# Side-chain substitutions in a minibinder against FlgM

The target is the flagellar biosynthesis protein FlgM from Roseburia.

Target sequence: MRKYNVLEYKGPGDELSIDTLYKTLGYACLYKGYGKTINEIPADELTVSLFREAYPQKLFWELERKGYVLEEKYPGIYYVRGNILFPVQIVVISRLNRTMHSSLRILSANADIEDIRKFLEQTENMKTPRERNNIDAVLQASVSANYEIYQKIRRANGMCEALRELMKDEIEQDVARGEARGEARGIIDTCYDLGLKEDAILERLQKKLNISLKTAQEYLKTFGKQMI

Starting binder sequence: MKLSKFINLLFKAQGLDSTLENKLHFYNFLTEKLGLSNDSELDVEEGKDSQTIRYESGGDKYKAIFFSDEEYGKKRIILFFELL

Predicted structure:
């Protein structure tokens, strides 16, 4: 990287297209032009970096067709050579040398293991086995092969402080979802005991839980006795 | 502010898909490209449509401005990253 850098980030599985490159170059042009004085940000001090999990074959084909040369200077790191406005780097994450790009540093073996264990001890104060299983399911659902140490640490010792903080919103949502589901089931069961019709059940769910009609219908579908 | 707390703030403010997988992937991206860790102390400033961090690493001062846009129905993050 240089003094000024424009980076584009996408989640795992997202596409990297020729339009992504043009839009990111557009942001780089705007960034360059927002200096307080003329040429405060020189073009040759500005770089553009694009990231993608998988090899972006369509993008690379388009660039080569336009006369650009793709130079793989390091495993998974490509530089676009040619008449381009800014230096462009394209990073193919799946091809990176994992040892050189120790993205697993957030679970450093010494401090992180103890923080993960302490986090799991805190989550054991949750009242129901379902709440604990939801936390475990979230932990198990997300990590690609590049993160298999997270899975080992989770199973053996728990998670580090950083991972705990990243997860706190999901834990709070899972607890709130579990509470709302239990309340919805209780309301529905009571409504059936009272012989209320479906429309009355849906209205009661919406009022008591402050939820949309759509959400109330989903609860009734889940907990209703309408097996047919 | 710690890096993990900033990521939660950013994802909420920008309306990003807040799964653990997505946040962890972004955490790894920031640690690899910006040299951050959860030990880094971030000075965070929230703008109208962006979040800015300032931090020190290796005796140098850095600034990063984060914002998002959409591409074919998917949100992405753009960073303006500067050595001060």

All structures and effects on binding described here are computed, not measured.

## L20R

The L20R substitution is predicted to be neutral, so the starting design is kept. In the binder's second helix, L20 lies against target L166 and M167 while its backbone hydrogen-bonds to target E170. Arginine keeps the M167 contact and forms a salt bridge with E170, but gives up L166 and the backbone bond. The ion pair, along with new packing by binder L24 and Y27, may simply offset those losses.

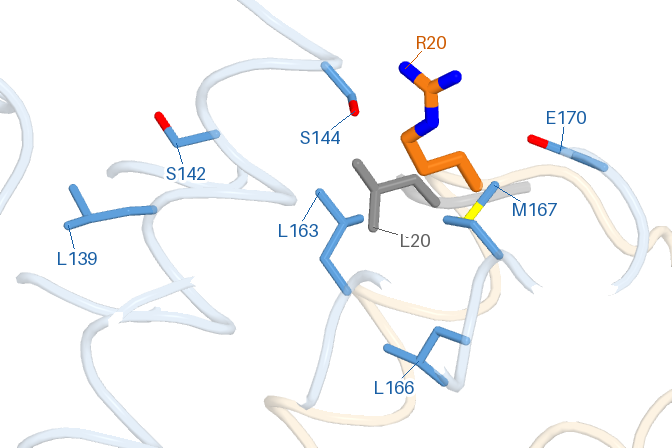
L20R near target L166, M167 and E170, with the old side chain in gray, the new one in orange and target residues in blue. Only one of the repeated predictions is pictured each time, with dashes for its possible hydrogen bonds; some don't hold up in repeat predictions, and the text doesn't count them.

## I7V

Shortening I7 to valine in the binder's first helix leaves the ranking essentially unchanged, and the variant is not retained. Both side chains rest on target L166, which suggests that isoleucine's extra carbon adds little.

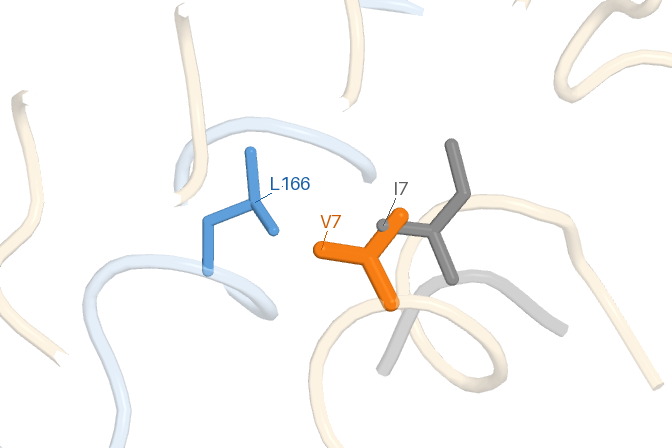
I7V beside target L166.

## F29L

The F29L variant ranks worse than the starting design. From the second helix, binder F29 reaches target L7, Y9 and F51, whereas leucine reaches only Y9 and F51. The hydrogen bond from the backbone of binder F26 to target Y9 also disappears. A broad, flat ring probably fits this partly aromatic patch better than a branched aliphatic group, and F29 stays.

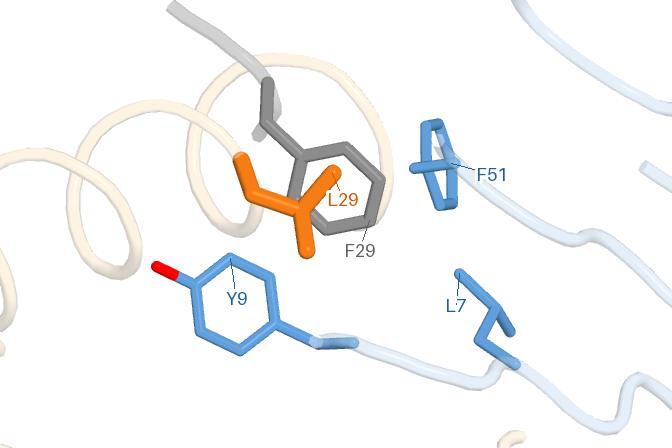
F29L with target L7, Y9 and F51.

## L79Y

Placing tyrosine at position 79, in the binder's fourth strand, is predicted to weaken binding. Like leucine, it pairs with target L7 through the backbone and lies against that residue, but binder F29 loses its own contact with L7. The larger, more polar ring may crowd this hydrophobic junction of helix and strand. The substitution is dropped.

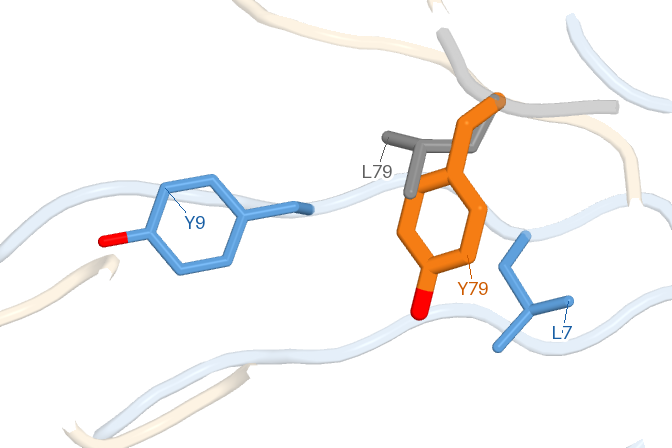
L79Y alongside target L7 and Y9.

## F26I and L79M

The calculation disfavors the combination of F26I and L79M, and neither is kept. In the second helix, binder I26 still touches target Y9 but lacks the backbone hydrogen bond that F26 makes to it. Binder M79 preserves both strand pairing and packing with target L7. The lost bond or methionine's flexibility could be responsible, but this variant cannot separate them.

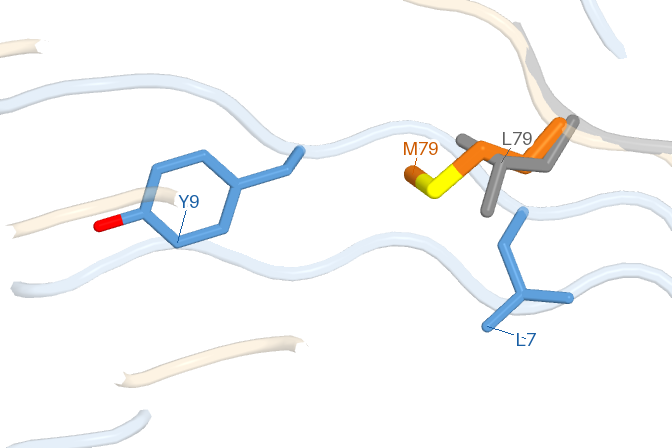
L79M alongside target L7 and Y9.

## F26L and T31D

Together, F26L and T31D rank about level with the starting design and are not carried forward. Both lie in the binder's second helix. Leucine retains the packing and backbone hydrogen bond to target Y9, so a ring seems dispensable at position 26, at least in this pairing. Binder T31 has no stable partner on the target, and aspartate only grazes target R155. A salt bridge also appears between binder D39 and target R154, without a net gain.

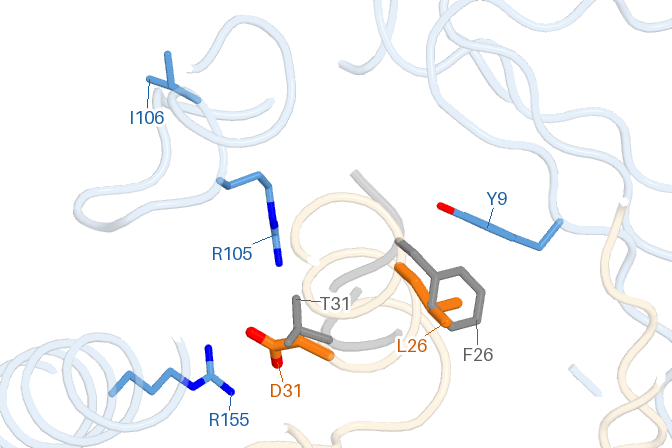
F26L and T31D with target Y9, R105, I106 and R155.

## I78M

I78M, in the binder's fourth strand, is predicted to be deleterious. Isoleucine sits against target E8 and Y27, and methionine extends to T24 as well. Meanwhile, binder R76 loses its hydrogen bond to target T24 and its packing against target K23. The longer chain may disturb its neighbors, and it lacks the β-branching that suits a strand. I78 is retained.

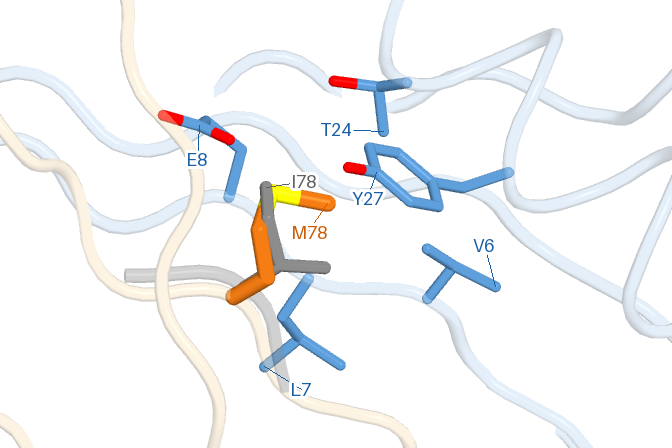
I78M among target E8, T24 and Y27.

## T19N

The calculation is indifferent to T19N, which is set aside. Either residue in this binder loop only brushes target E170, consistent with a peripheral position where exchanging small polar groups matters little.

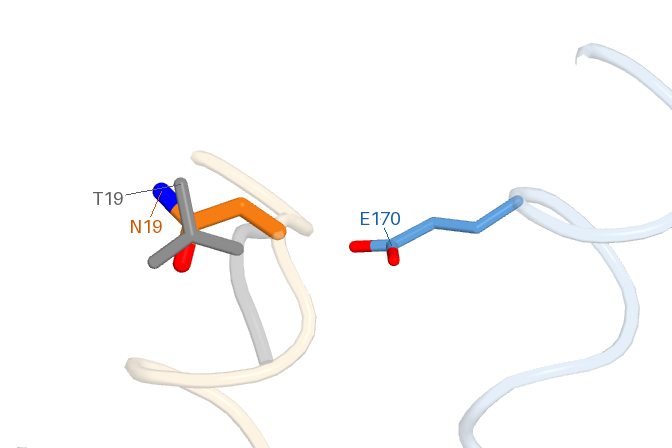
T19N near target E170.

## F80V

With F80V, the design ranks worse. The ring of binder F80 projects from the fourth strand across target V6, Y27 and Y31, while valine reaches only Y31. Binder I78 also loses contact with target E8. Valine is well suited to strands but appears too small to cover this surface, so phenylalanine remains.

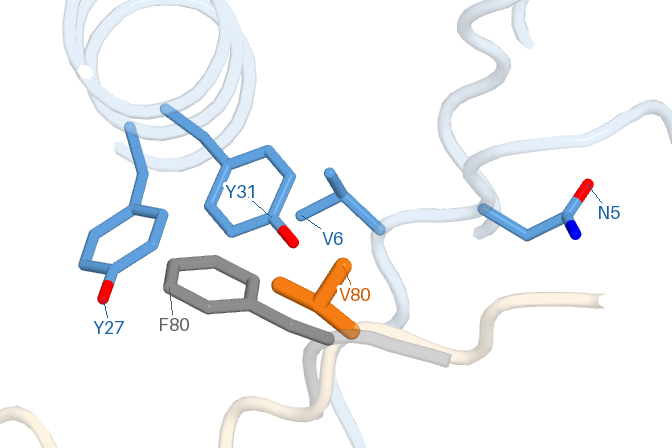
F80V facing target V6, Y27 and Y31.

## L34Y

L34Y has no appreciable effect on predicted binding and is not adopted. In the second helix, binder L34 makes only glancing contact with target L7. Tyrosine lies against target M1 and F51 and hydrogen-bonds to target N5. Elsewhere, binder E71 loses part of its contact with target T20, so gains and losses may cancel.

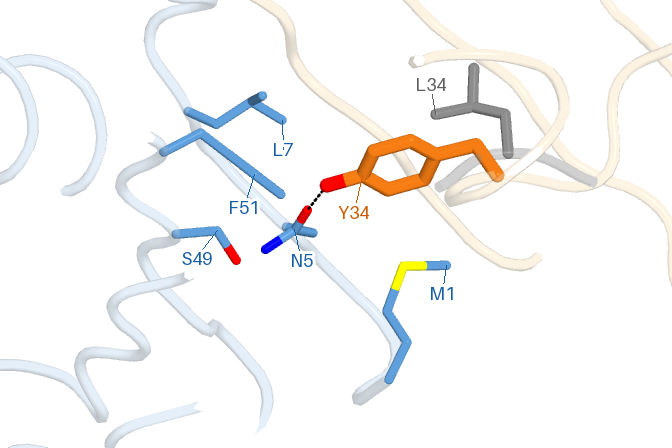
L34Y with target M1, N5, L7 and F51.

## L24F and R76I

The variant carrying L24F and R76I ranks far worse than the starting design and is discarded. At position 24 in the binder's second helix, either side chain contacts target L163. The contacts change more in the fourth strand, where binder R76 lies against target E8, K10 and K23, forming a salt bridge with E8 and a hydrogen bond to T24. Isoleucine makes only a backbone pairing with target Y9.

The binder also shifts on the target, and its E71 loses a salt bridge with target K10. A hydrophobic group in these charged surroundings is a plausible cause, although the added bulk at position 24 may contribute.

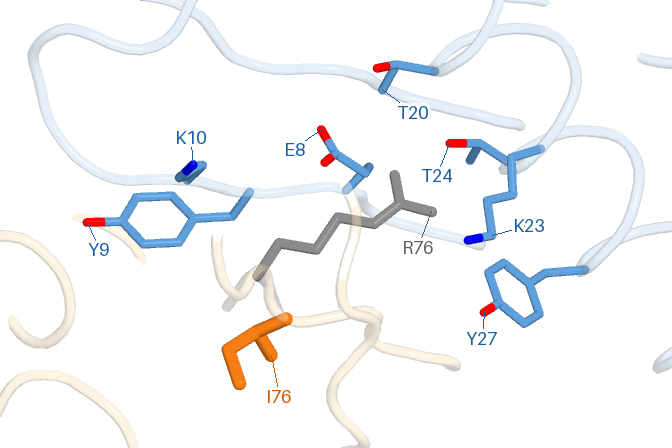
R76I amid target E8, Y9, K10, K23 and T24.

## R76S

R76S is predicted to strengthen binding greatly, and this variant becomes the best design so far. Although arginine pairs with target E8, it also brings a positive charge close to target K23. Serine removes that charge while hydrogen-bonding to E8 and staying in contact with E8 and K10. Target K23 now forms a salt bridge with binder E71 and packs against binder D69.

The likely explanation is that a small polar residue relieves repulsion and lets the binder's acidic groups engage the lysine. A salt bridge can thus be worth giving up when the residue that makes it conflicts with another neighbor.

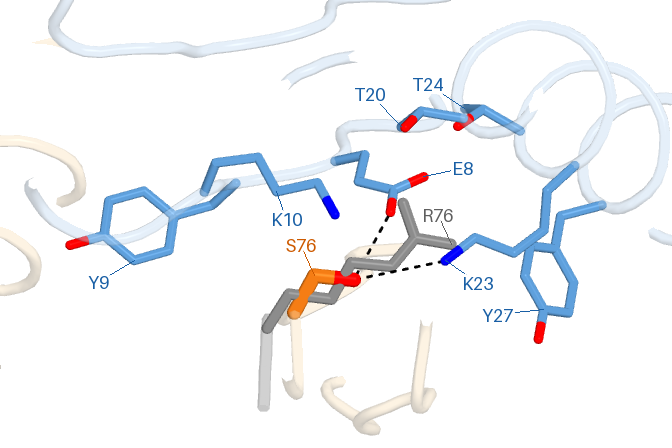
R76S amid target E8, K10, T20 and K23.

## K33V and L79I

Added to the R76S design, K33V and L79I are predicted to be beneficial, and both are carried into the new best design so far. In the second helix, binder K33 lies along target M1, L7 and F51 and hydrogen-bonds to target Q89, whereas valine touches only F51. Binder I79 keeps leucine's backbone pairing and packing with target L7.

The contacts do not explain the gain. Removing a charge from a hydrophobic patch could help, as could isoleucine's preference for strands, but neither substitution is tested alone. Binder F29 loses contact with target L7 here too, so that loss need not be harmful in itself.

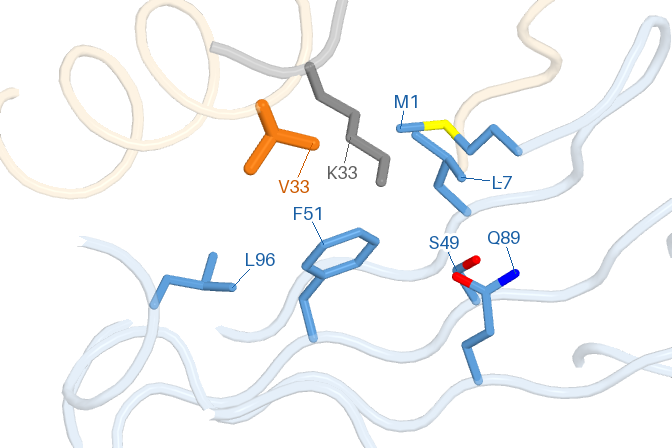
K33V with target M1, L7, F51 and Q89.

## E82Q and L84F

Combining E82Q with L84F gives a variant that ranks about the same as the best design so far, and neither is kept. In the binder's fourth strand, Q82 maintains glutamate's contact with target Y4 and adds a hydrogen bond to target Y31. The binder's terminal L84 skims target K3, while phenylalanine finds no lasting partner, and binder L83 loses a backbone hydrogen bond to K3. These small changes appear to balance.

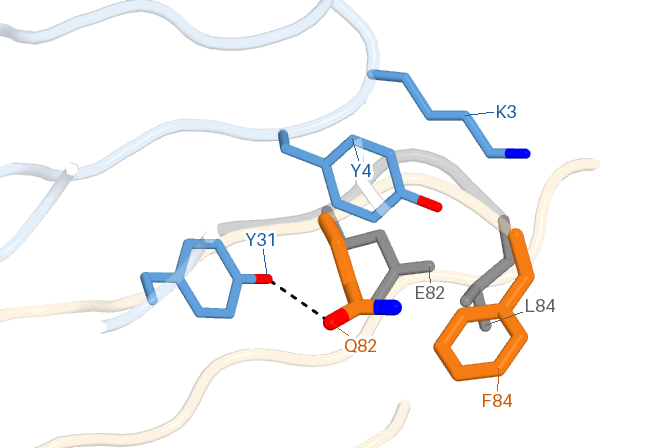
E82Q and L84F near target K3, Y4 and Y31.

## L83D

L83D is neither favored nor disfavored by the calculation, so leucine stays. At the end of the binder's fourth strand, both residues hydrogen-bond to target K3 through their backbone. This probably explains why such different side chains serve equally well.

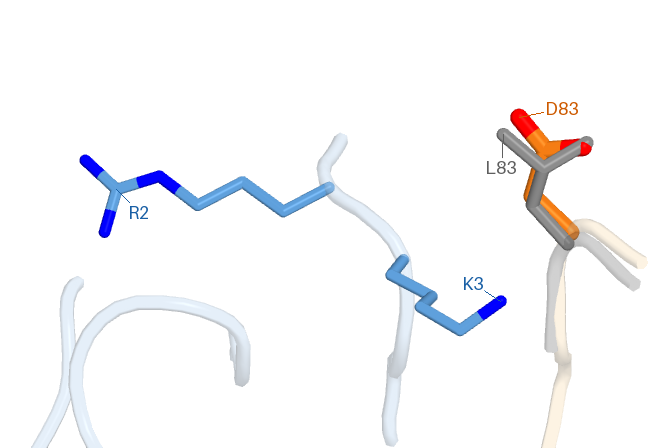
L83D beside target R2 and K3.

## The resulting design

The best design overall carries R76S, K33V and L79I, and it ranks far better than the start. Its interface is modelled with confidence.

Final binder sequence: MKLSKFINLLFKAQGLDSTLENKLHFYNFLTEVLGLSNDSELDVEEGKDSQTIRYESGGDKYKAIFFSDEEYGKKSIIIFFELL

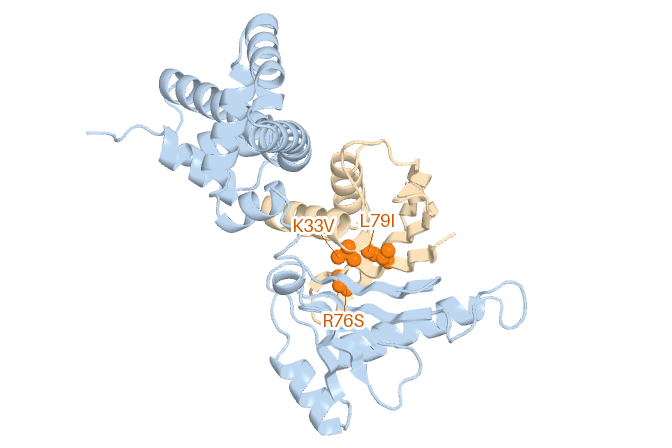
The whole final complex, with the target in pale blue, the binder in pale orange and the side chains of K33V, R76S and L79I as orange spheres.

## What FlgM asks of a binder

The predictions favor a binder that pairs a strand with the target's N-terminal segment, joining the backbones of binder positions 77, 79, 81 and 83 to target Y9, L7, N5 and K3. Along that strand, they prefer isoleucine to methionine at 78, and phenylalanine to valine at 80, where the ring covers target V6, Y27 and Y31. Position 79 does best with a branched aliphatic residue, with isoleucine favored in combination with V33.

The strongest preference is for a small, uncharged polar residue, serine, at binder position 76. Nearby, acidic side chains on the binder meet the target's lysines, D69 pairing with K23 and E71 with K10 and K23. The binder's helices supply hydrophobic packing, with an aromatic residue at 29 against target Y9 and F51, and nonpolar residues at 7, 20 and 24 around target L166.

The calculations argue against arginine at binder position 76, tyrosine at 79, and smaller aliphatic replacements for the rings at 29 and 80. They also disfavor F26I with L79M and, strongly, L24F with R76I. Extra polar contacts from binder positions 20, 34 and 82 bring no predicted advantage in these variants, so the priority is to cover the target's aromatic patches and keep positive charge away from its K23.